The target is a DUF4160 domain-containing protein from Gemmatimonadaceae, and the sequence shown may be one domain of it. Its binding site spans a strand, the flanking loops and one face of a helix. The binder is a 74-residue minibinder. All structures and binding effects described here are computed rather than measured.

Target sequence: MPTVLRSGGFRFIIRMPPREHQPPHIHVLTAGAEAVIELDPVFVRSAFRMSTGDVVRAVRLVEAHRDALMIAWRRYHG

Starting binder sequence: QEPKLFLFGTATLSDGKTRYQFLIEDEGYAYFAFYEADANGALDPKQLGKDEASKELVKSFDKKQFEALIKKAQ

Computed backbone of the complex, before any changes:
């Protein structure tokens, strides 16, 4: 699974087809926690064992890098 | 410690609907749920939580608590 960004103590991962489906989204991982965040618009689809503070930080980073994350998504998913 | 409810964000979807995203904090962890309103502003009461924990935590709150947060944000 490609890591497309490392920032803020998170790994931002795009999972490859055929396992992943539309709409565009990113998996954000840290220390046994995961959030799945959609990109258009940015919103949290789900979070697992992620603190409120961490999910807020993750969303802000996704917003800040949204265009680059969307380009990466399209590269892997067409 | 009781779960806490926050309006986390709003977004306009490509079909013109507005999504109101809620964060529920329980035991320090974040959980998410949302309601959608159509282009005319009519609120769909369907909760769209993605896992069983989110669905159960939504039941801890009266529907009016979600509506009050939406109204305050408008």

The starting binder meets the target mainly through three strands. Its A11 and L13 lie against target P41, while its R19, Q21 and F34 gather around target F43. Binder F32 bridges target V44, A47 and V55, and binder F8 reaches V59 on the target helix. Binder G28 and A30 form backbone hydrogen bonds with target T52 and M50, respectively. This design is the initial running best, and all mutations are in the binder.

Trial 1 combines F8->L, R19->V and Y29->F. The original residues contact target V59, F43 and the R49–M50 pair, respectively. Under this variant, interaction with the target is predicted to be strongly disfavoured. No reliable bound arrangement emerges. Shorter side chains at positions 8 and 19 may leave target surface uncovered, but the three effects cannot be separated.

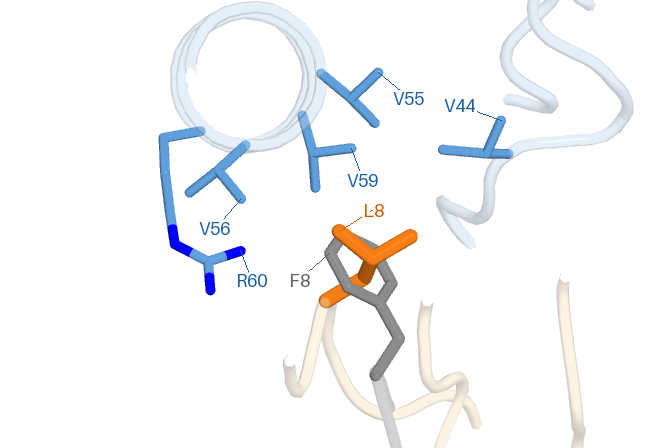
F8->L is shown near target V44, V55, V56, V59 and R60, with the old side chain gray, the new one orange and target residues blue. In every panel, a dashed line is a polar contact in that particular model; the text counts only contacts that most of the models share.

Trial 2 pairs G9->L with E25->D. Binder G9 has no consistent target contact, whereas E25 hydrogen-bonds to target T52. Against the target, the pair makes for a much worse predicted binder, which cannot be placed with confidence. Aspartate keeps the charge of glutamate but is one methylene shorter, so it may fall short of T52.

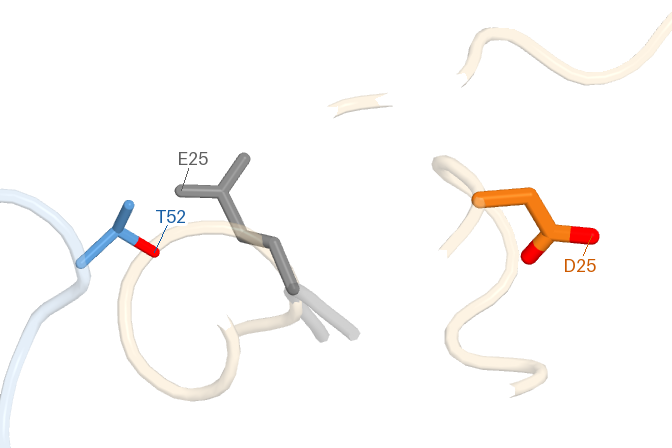
E25->D is shown beside target T52, with the variant laid onto the earlier design's pose.

Trial 3 introduces L13->I, R19->E and Y29->A, at residues that rest against target P41, F43 and R49–M50, respectively. Together, these mutations within the binding region are predicted to disfavour binding heavily. The complex is too uncertain to assign contacts. Removal of the aromatic ring beside the target loop and charge reversal at position 19 are both plausible costs.

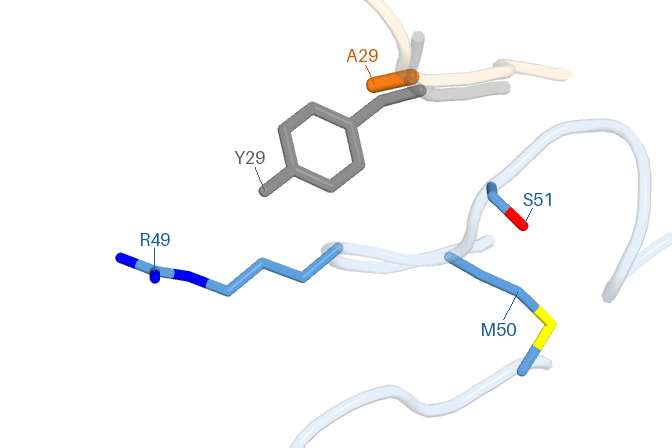
Y29->A is overlaid on the earlier pose next to target R49, M50 and S51.

Trial 4 applies A30->L and K50->I. Binder A30 bonds to the backbone of target M50 and sits against V55, while binder K50 leans on target R45. In this variant, the binder's modelled hold on the target is far weaker, and no dependable binding mode remains. Leucine may be too bulky where the two backbones approach closely.

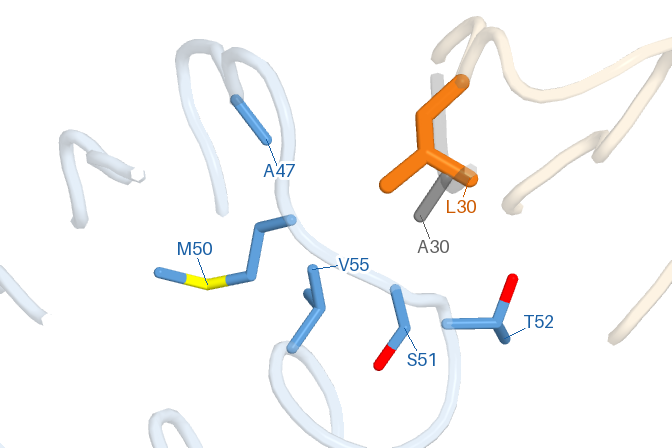
A30->L is shown among target A47, M50, S51, T52 and V55.

Trial 5 combines E25->D, at the hydrogen bond to target T52, with E56->K, at a position in the binder's first helix that lacks steady target contact. Interaction is expected to be strongly disfavoured under this variant, whose placement is unresolved. Because only position 25 has a direct partner, its shortening is the likelier cause, although the charge reversal could act indirectly.

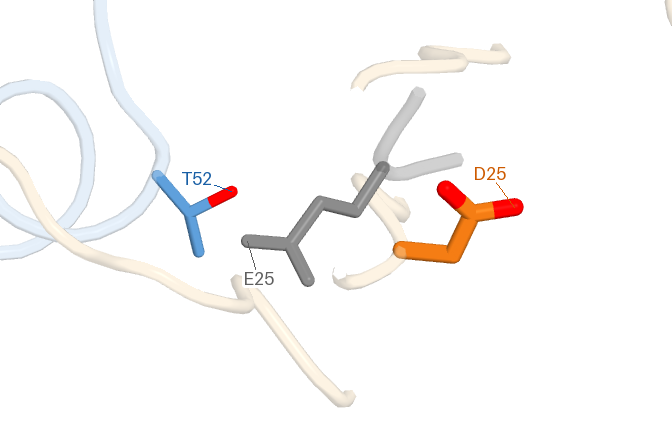
E25->D is superposed on the earlier pose beside target T52.

Trial 6 joins F8->L and E25->D, altering the residues that meet target V59 and T52. The combination makes for a far worse binder in the prediction. No trustworthy interface is available to inspect. Both replacements keep the general chemistry while reducing reach, which suggests that hydrophobicity or charge alone is insufficient at one or both positions.

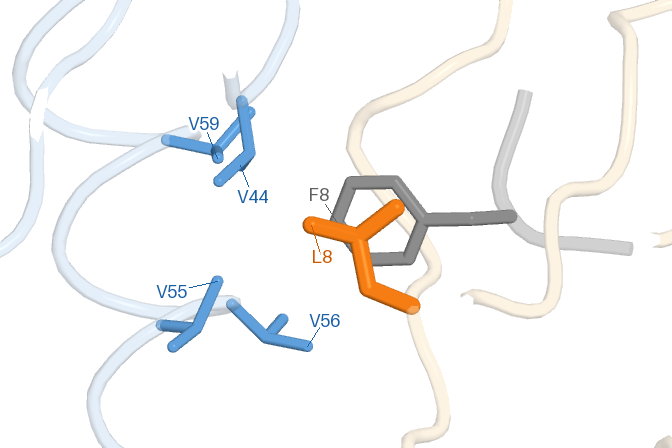
F8->L is shown facing target V44, V55, V56 and V59.

Trial 7 introduces Q21->G and G28->I. Binder Q21 lies across target F43 and V44 and hydrogen-bonds to the V44 backbone, while binder G28 bonds to the backbone of target T52. These mutations are computed to disfavour binding greatly, leaving the binder without a well-defined position. Glycine at 21 removes the side chain altogether, and a branched residue at 28 may resist a loop shape that glycine adopts easily.

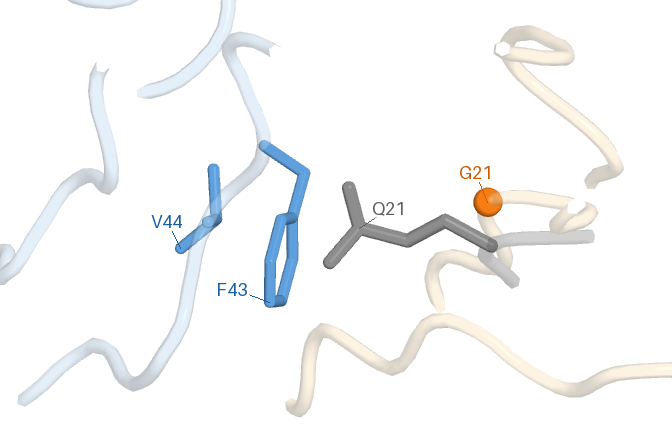
Q21->G is laid onto the earlier pose alongside target F43 and V44.

Trial 8 pairs F8->T with E25->D, again at the contacts with target V59 and T52. The binder's predicted hold is much weaker in this variant, and its contacts cannot be established. Small, polar threonine is probably a poor match for a valine-rich surface, but the accompanying aspartate prevents a separate verdict.

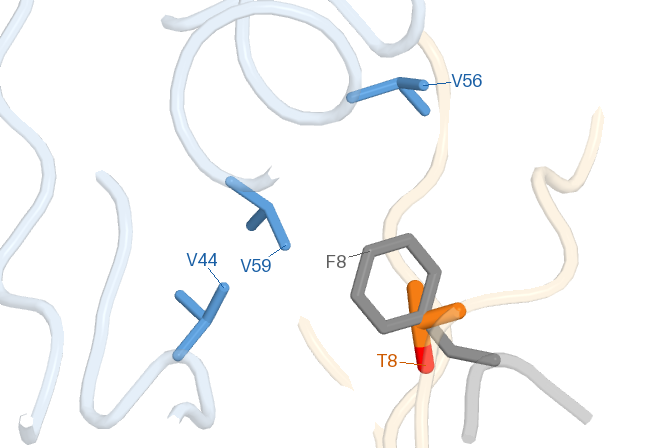
F8->T is overlaid on the earlier pose near target V44, V56 and V59.

Trial 9 applies F8->Y, L13->D and G28->A, where the original residues meet target V59, P41 and the T52 backbone. Under these mutations, the modelled interaction is strongly disfavoured. No convincing complex forms. A hydroxyl and a carboxylate may be costly to bury against nonpolar partners, and alanine may also constrain the loop.

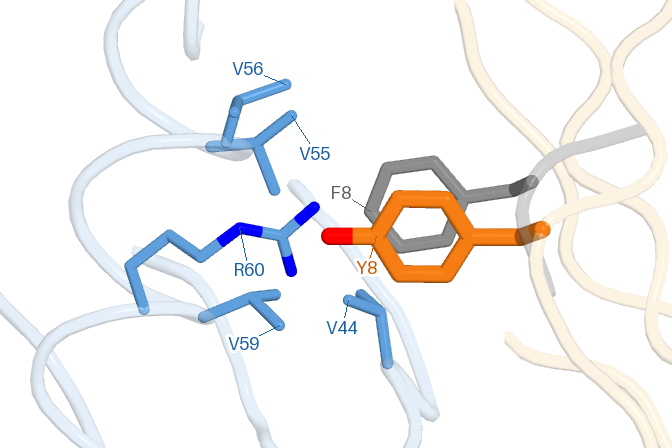
F8->Y is shown with target V44, V55, V56, V59 and R60.

Trial 10 combines G9->L, A37->V and K50->T. Binder G9 and A37 have no persistent target partners, and K50 contacts target R45. The set makes for a better predicted binder, and all three mutations enter the running best. L9 now lies against target F43 and V59, V37 makes no steady contact, and T50 only grazes target R45. Binder F8 also gains target V56, and binder Y29 hydrogen-bonds to target R49.

Leucine plausibly fills a hydrophobic gap between the target's strand and helix, although its contribution is not isolated. Its acceptance here also points to E25->D as the likelier liability in trial 2.

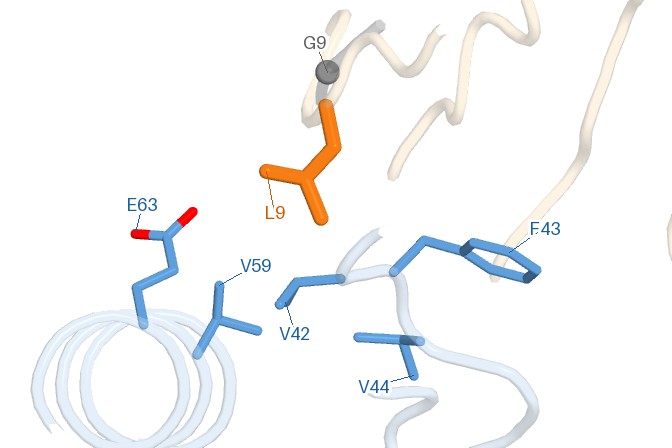
G9->L is shown among target V42, F43, V44, V59 and E63.

Trial 11 introduces T12->R, Q21->N and E25->D. Binder T12 brushes target P41, Q21 engages target F43 and V44, and E25 both touches and hydrogen-bonds to target T52. Relative to the new running best, these mutations are predicted to disfavour binding sharply. N21 preserves the glutamine's contacts, but R12 has no steady partner and D25 loses the hydrogen bond, scarcely reaching T52. Binder Y29 also loses its bond to target R49 and its contact with M50. This pattern fits a need for glutamate's length, without proving it.

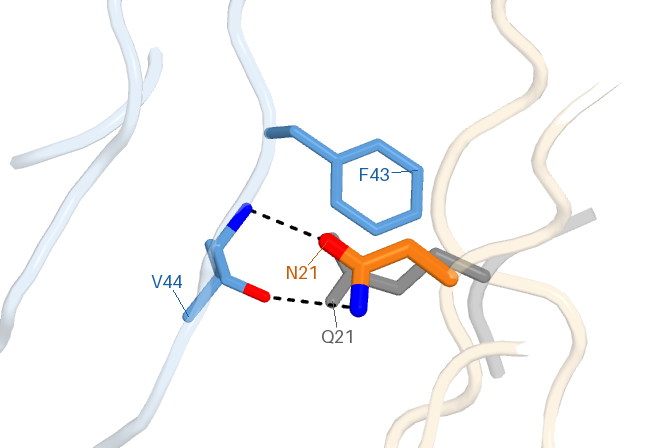
Q21->N is shown beside target F43 and V44.

Trial 12 applies E25->K, Y29->V and A30->P. The original residues hydrogen-bond to target T52, R49 and the M50 backbone, respectively. In this variant, the binder's hold is expected to be far weaker, and no bound geometry is credible. Proline lacks the amide hydrogen used in strand pairing and lysine cannot accept a hydrogen bond as glutamate does, so several links to this part of the target may fail together.

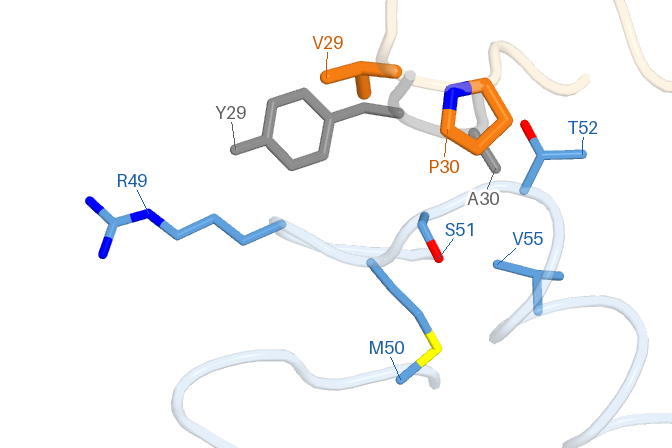
A30->P and Y29->V are shown against target R49, M50, S51, T52 and V55.

Trial 13 pairs L48->P in a binder loop with L69->A in its second helix. Neither leucine contacts the target consistently. Under this variant, interaction is predicted to be favoured, and both mutations are carried into the running best. Neither new residue engages the target, but binder D51 now rests against target S46 and hydrogen-bonds to the A47 backbone. Binder L9 loses target F43 and lies against V42 and V59, while binder Y29 loses target M50. Proline may shape the loop so as to present D51, though direct contacts at the mutated positions do not explain the gain.

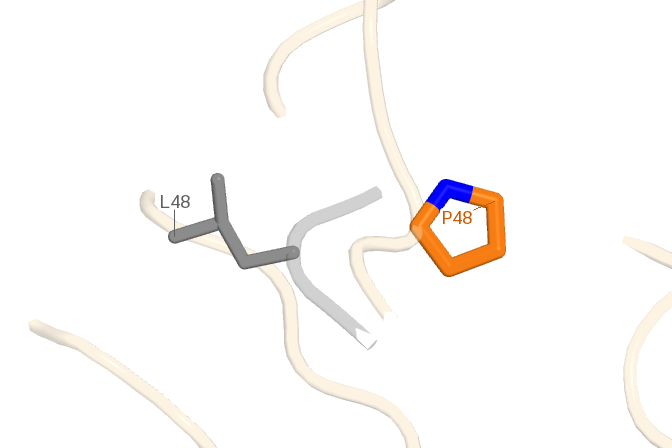
L48->P is shown with the old binder laid onto the new pose and no target residue close enough to draw.

Trial 14 combines F8->I, G28->L and D51->I. Binder F8 covers target V56 and V59, G28 bonds to target T52, and D51 engages target S46 and A47. The combination makes for a much worse modelled binder. I8 instead forms a backbone hydrogen bond to target R60, L28 has no stable partner, and I51 meets target F43. Binder A30 loses its backbone bond to target M50. Despite some new nonpolar contacts, the binder appears to have slipped out of its alignment with the target loop.

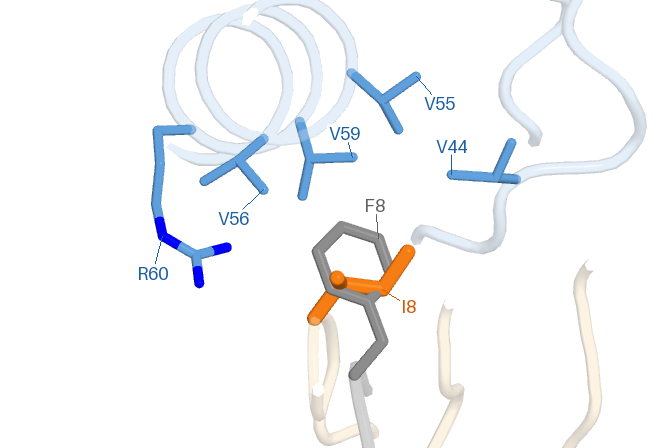
F8->I is shown near target V44, V55, V56, V59 and R60.

Trial 15 introduces F6->W, R19->F and Y29->N. Binder F6 skims target T52, R19 lies against target F43, and Y29 against target R49. These mutations in the binding region are predicted to disfavour binding. W6 makes fuller contact with T52, F19 retains F43, and binder L9 regains it, but N29 makes only glancing contact along target R49 to T52. Loss of the tyrosine ring may outweigh the added packing, although either new aromatic residue could carry its own cost.

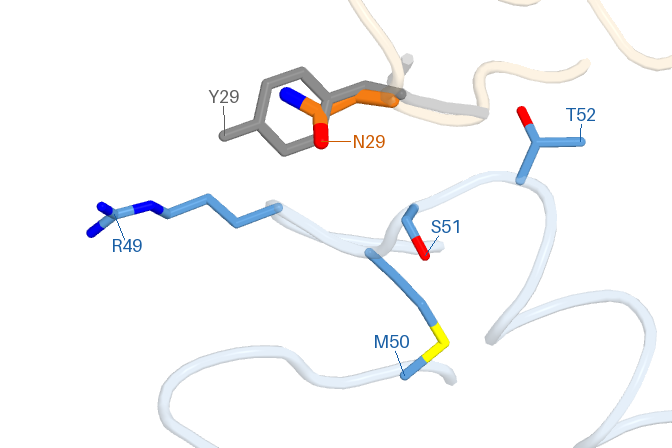
Y29->N is shown along target R49, M50, S51 and T52.

Trial 16 applies L9->K, T10->V and G49->S. Of the original residues, only L9 has steady target partners, V42 and V59. The binder's computed hold is weaker in this variant. K9 contacts target V42 and F43 and forms a salt bridge with E63, but gives up V59, while V10 and S49 remain unengaged. Binder F8 loses target V56, and binder D51 loses its bond to target A47. The salt bridge probably fails to repay the lost packing and hydrogen bond.

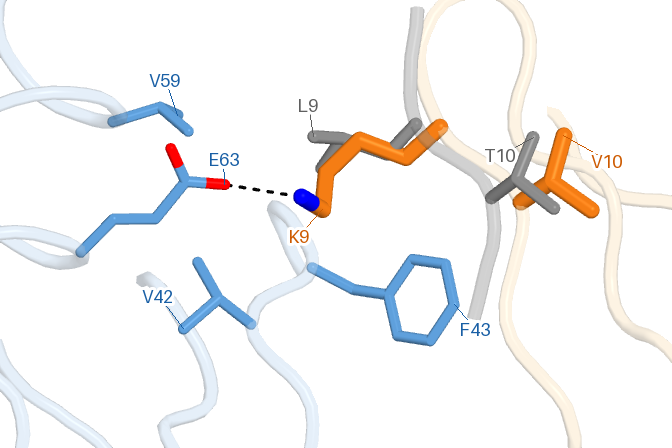
L9->K and T10->V are shown with target V42, F43, V59 and E63.

Trial 17 pairs L23->V with F32->I. Binder L23 touches target T52, and F32 spans target V44, A47 and V55. Under this variant, the predicted interaction is essentially unaffected, and the running best is retained. V23 keeps only a marginal contact with T52, and I32 meets target V44 and S46. Binder F8 gains target V55 and binder Y29 regains target M50, so neighbours may compensate for the smaller hydrophobic side chains.

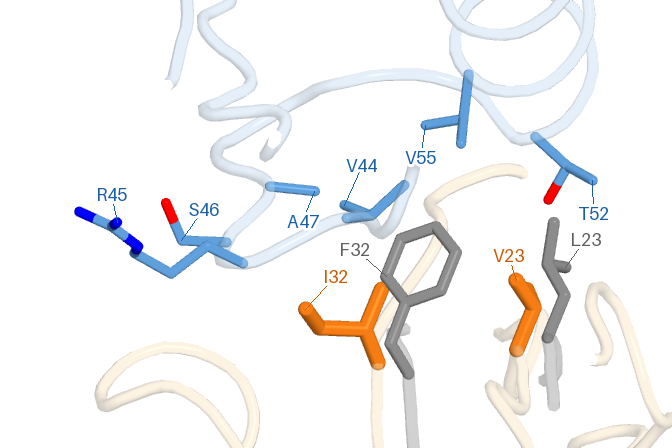
F32->I and L23->V are shown with target V44, R45, S46, A47, T52 and V55.

Trial 18 combines F8->I with A53->L. Binder F8 lies over target V56 and V59, and A53 lightly touches target A47. Against the target, the pair makes for a far worse predicted binder. I8 again exchanges the valine contacts for a backbone bond to target R60, and L53 has no lasting contact. Binder L9 and L23 gain target F43 and V55, respectively, but the backbone bonds of binder G28 and A30 disappear. The resemblance to trial 14 implicates the shared F8->I mutation, although it is never tested alone.

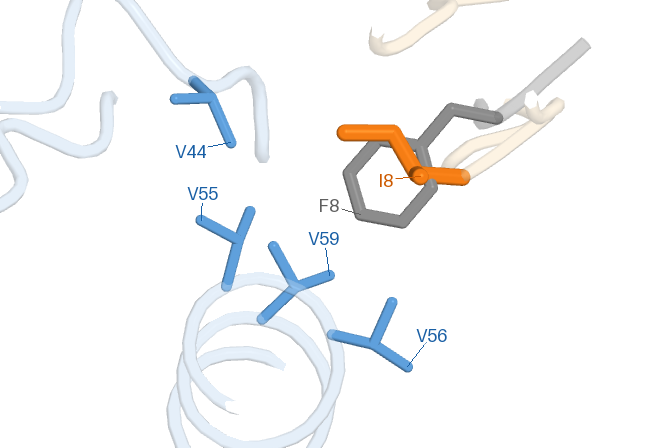
F8->I is shown facing target V44, V55, V56 and V59.

The overall best is the design from trial 13, which carries G9->L, A37->V, L48->P, K50->T and L69->A. It is predicted to bind far better than the starting design, and its interface is modelled with confidence.

Final binder sequence: QEPKLFLFLTATLSDGKTRYQFLIEDEGYAYFAFYEVDANGALDPKQPGTDEASKELVKSFDKKQFEAAIKKAQ

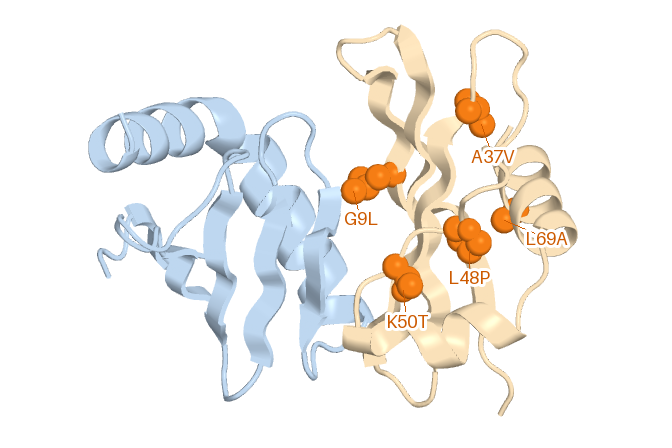
The final complex is shown with the target pale blue, the binder pale orange and the side chains that differ from the start as orange spheres.

For this target, the predictions favour a binder that combines hydrophobic coverage of the helix with close backbone pairing at the adjoining loop. Phenylalanine at binder position 8 and leucine at 9 cover target V56, V59 and V42. Glycine at 28 and alanine at 30 allow backbone bonds to target T52 and M50, supported by a full-length glutamate at 25 and a tyrosine at 29. Along the target strand, binder R19, Q21 and F34 surround target F43, Q21 bonds to the target V44 backbone, and binder D51 reaches target A47, perhaps helped by proline at 48. Binder A11 and L13 supply nonpolar contact with target P41, and positions 23 and 32 tolerate somewhat smaller hydrophobic residues.

Because every trial changes several residues, the cautions for individual positions are inferences. The predictions favour avoiding replacement of binder F8, a charge at 9, a shortened or positive side chain at 25, loss of the ring at 29, and added bulk or rigidity at 28 and 30, where the binder's backbone meets the target's.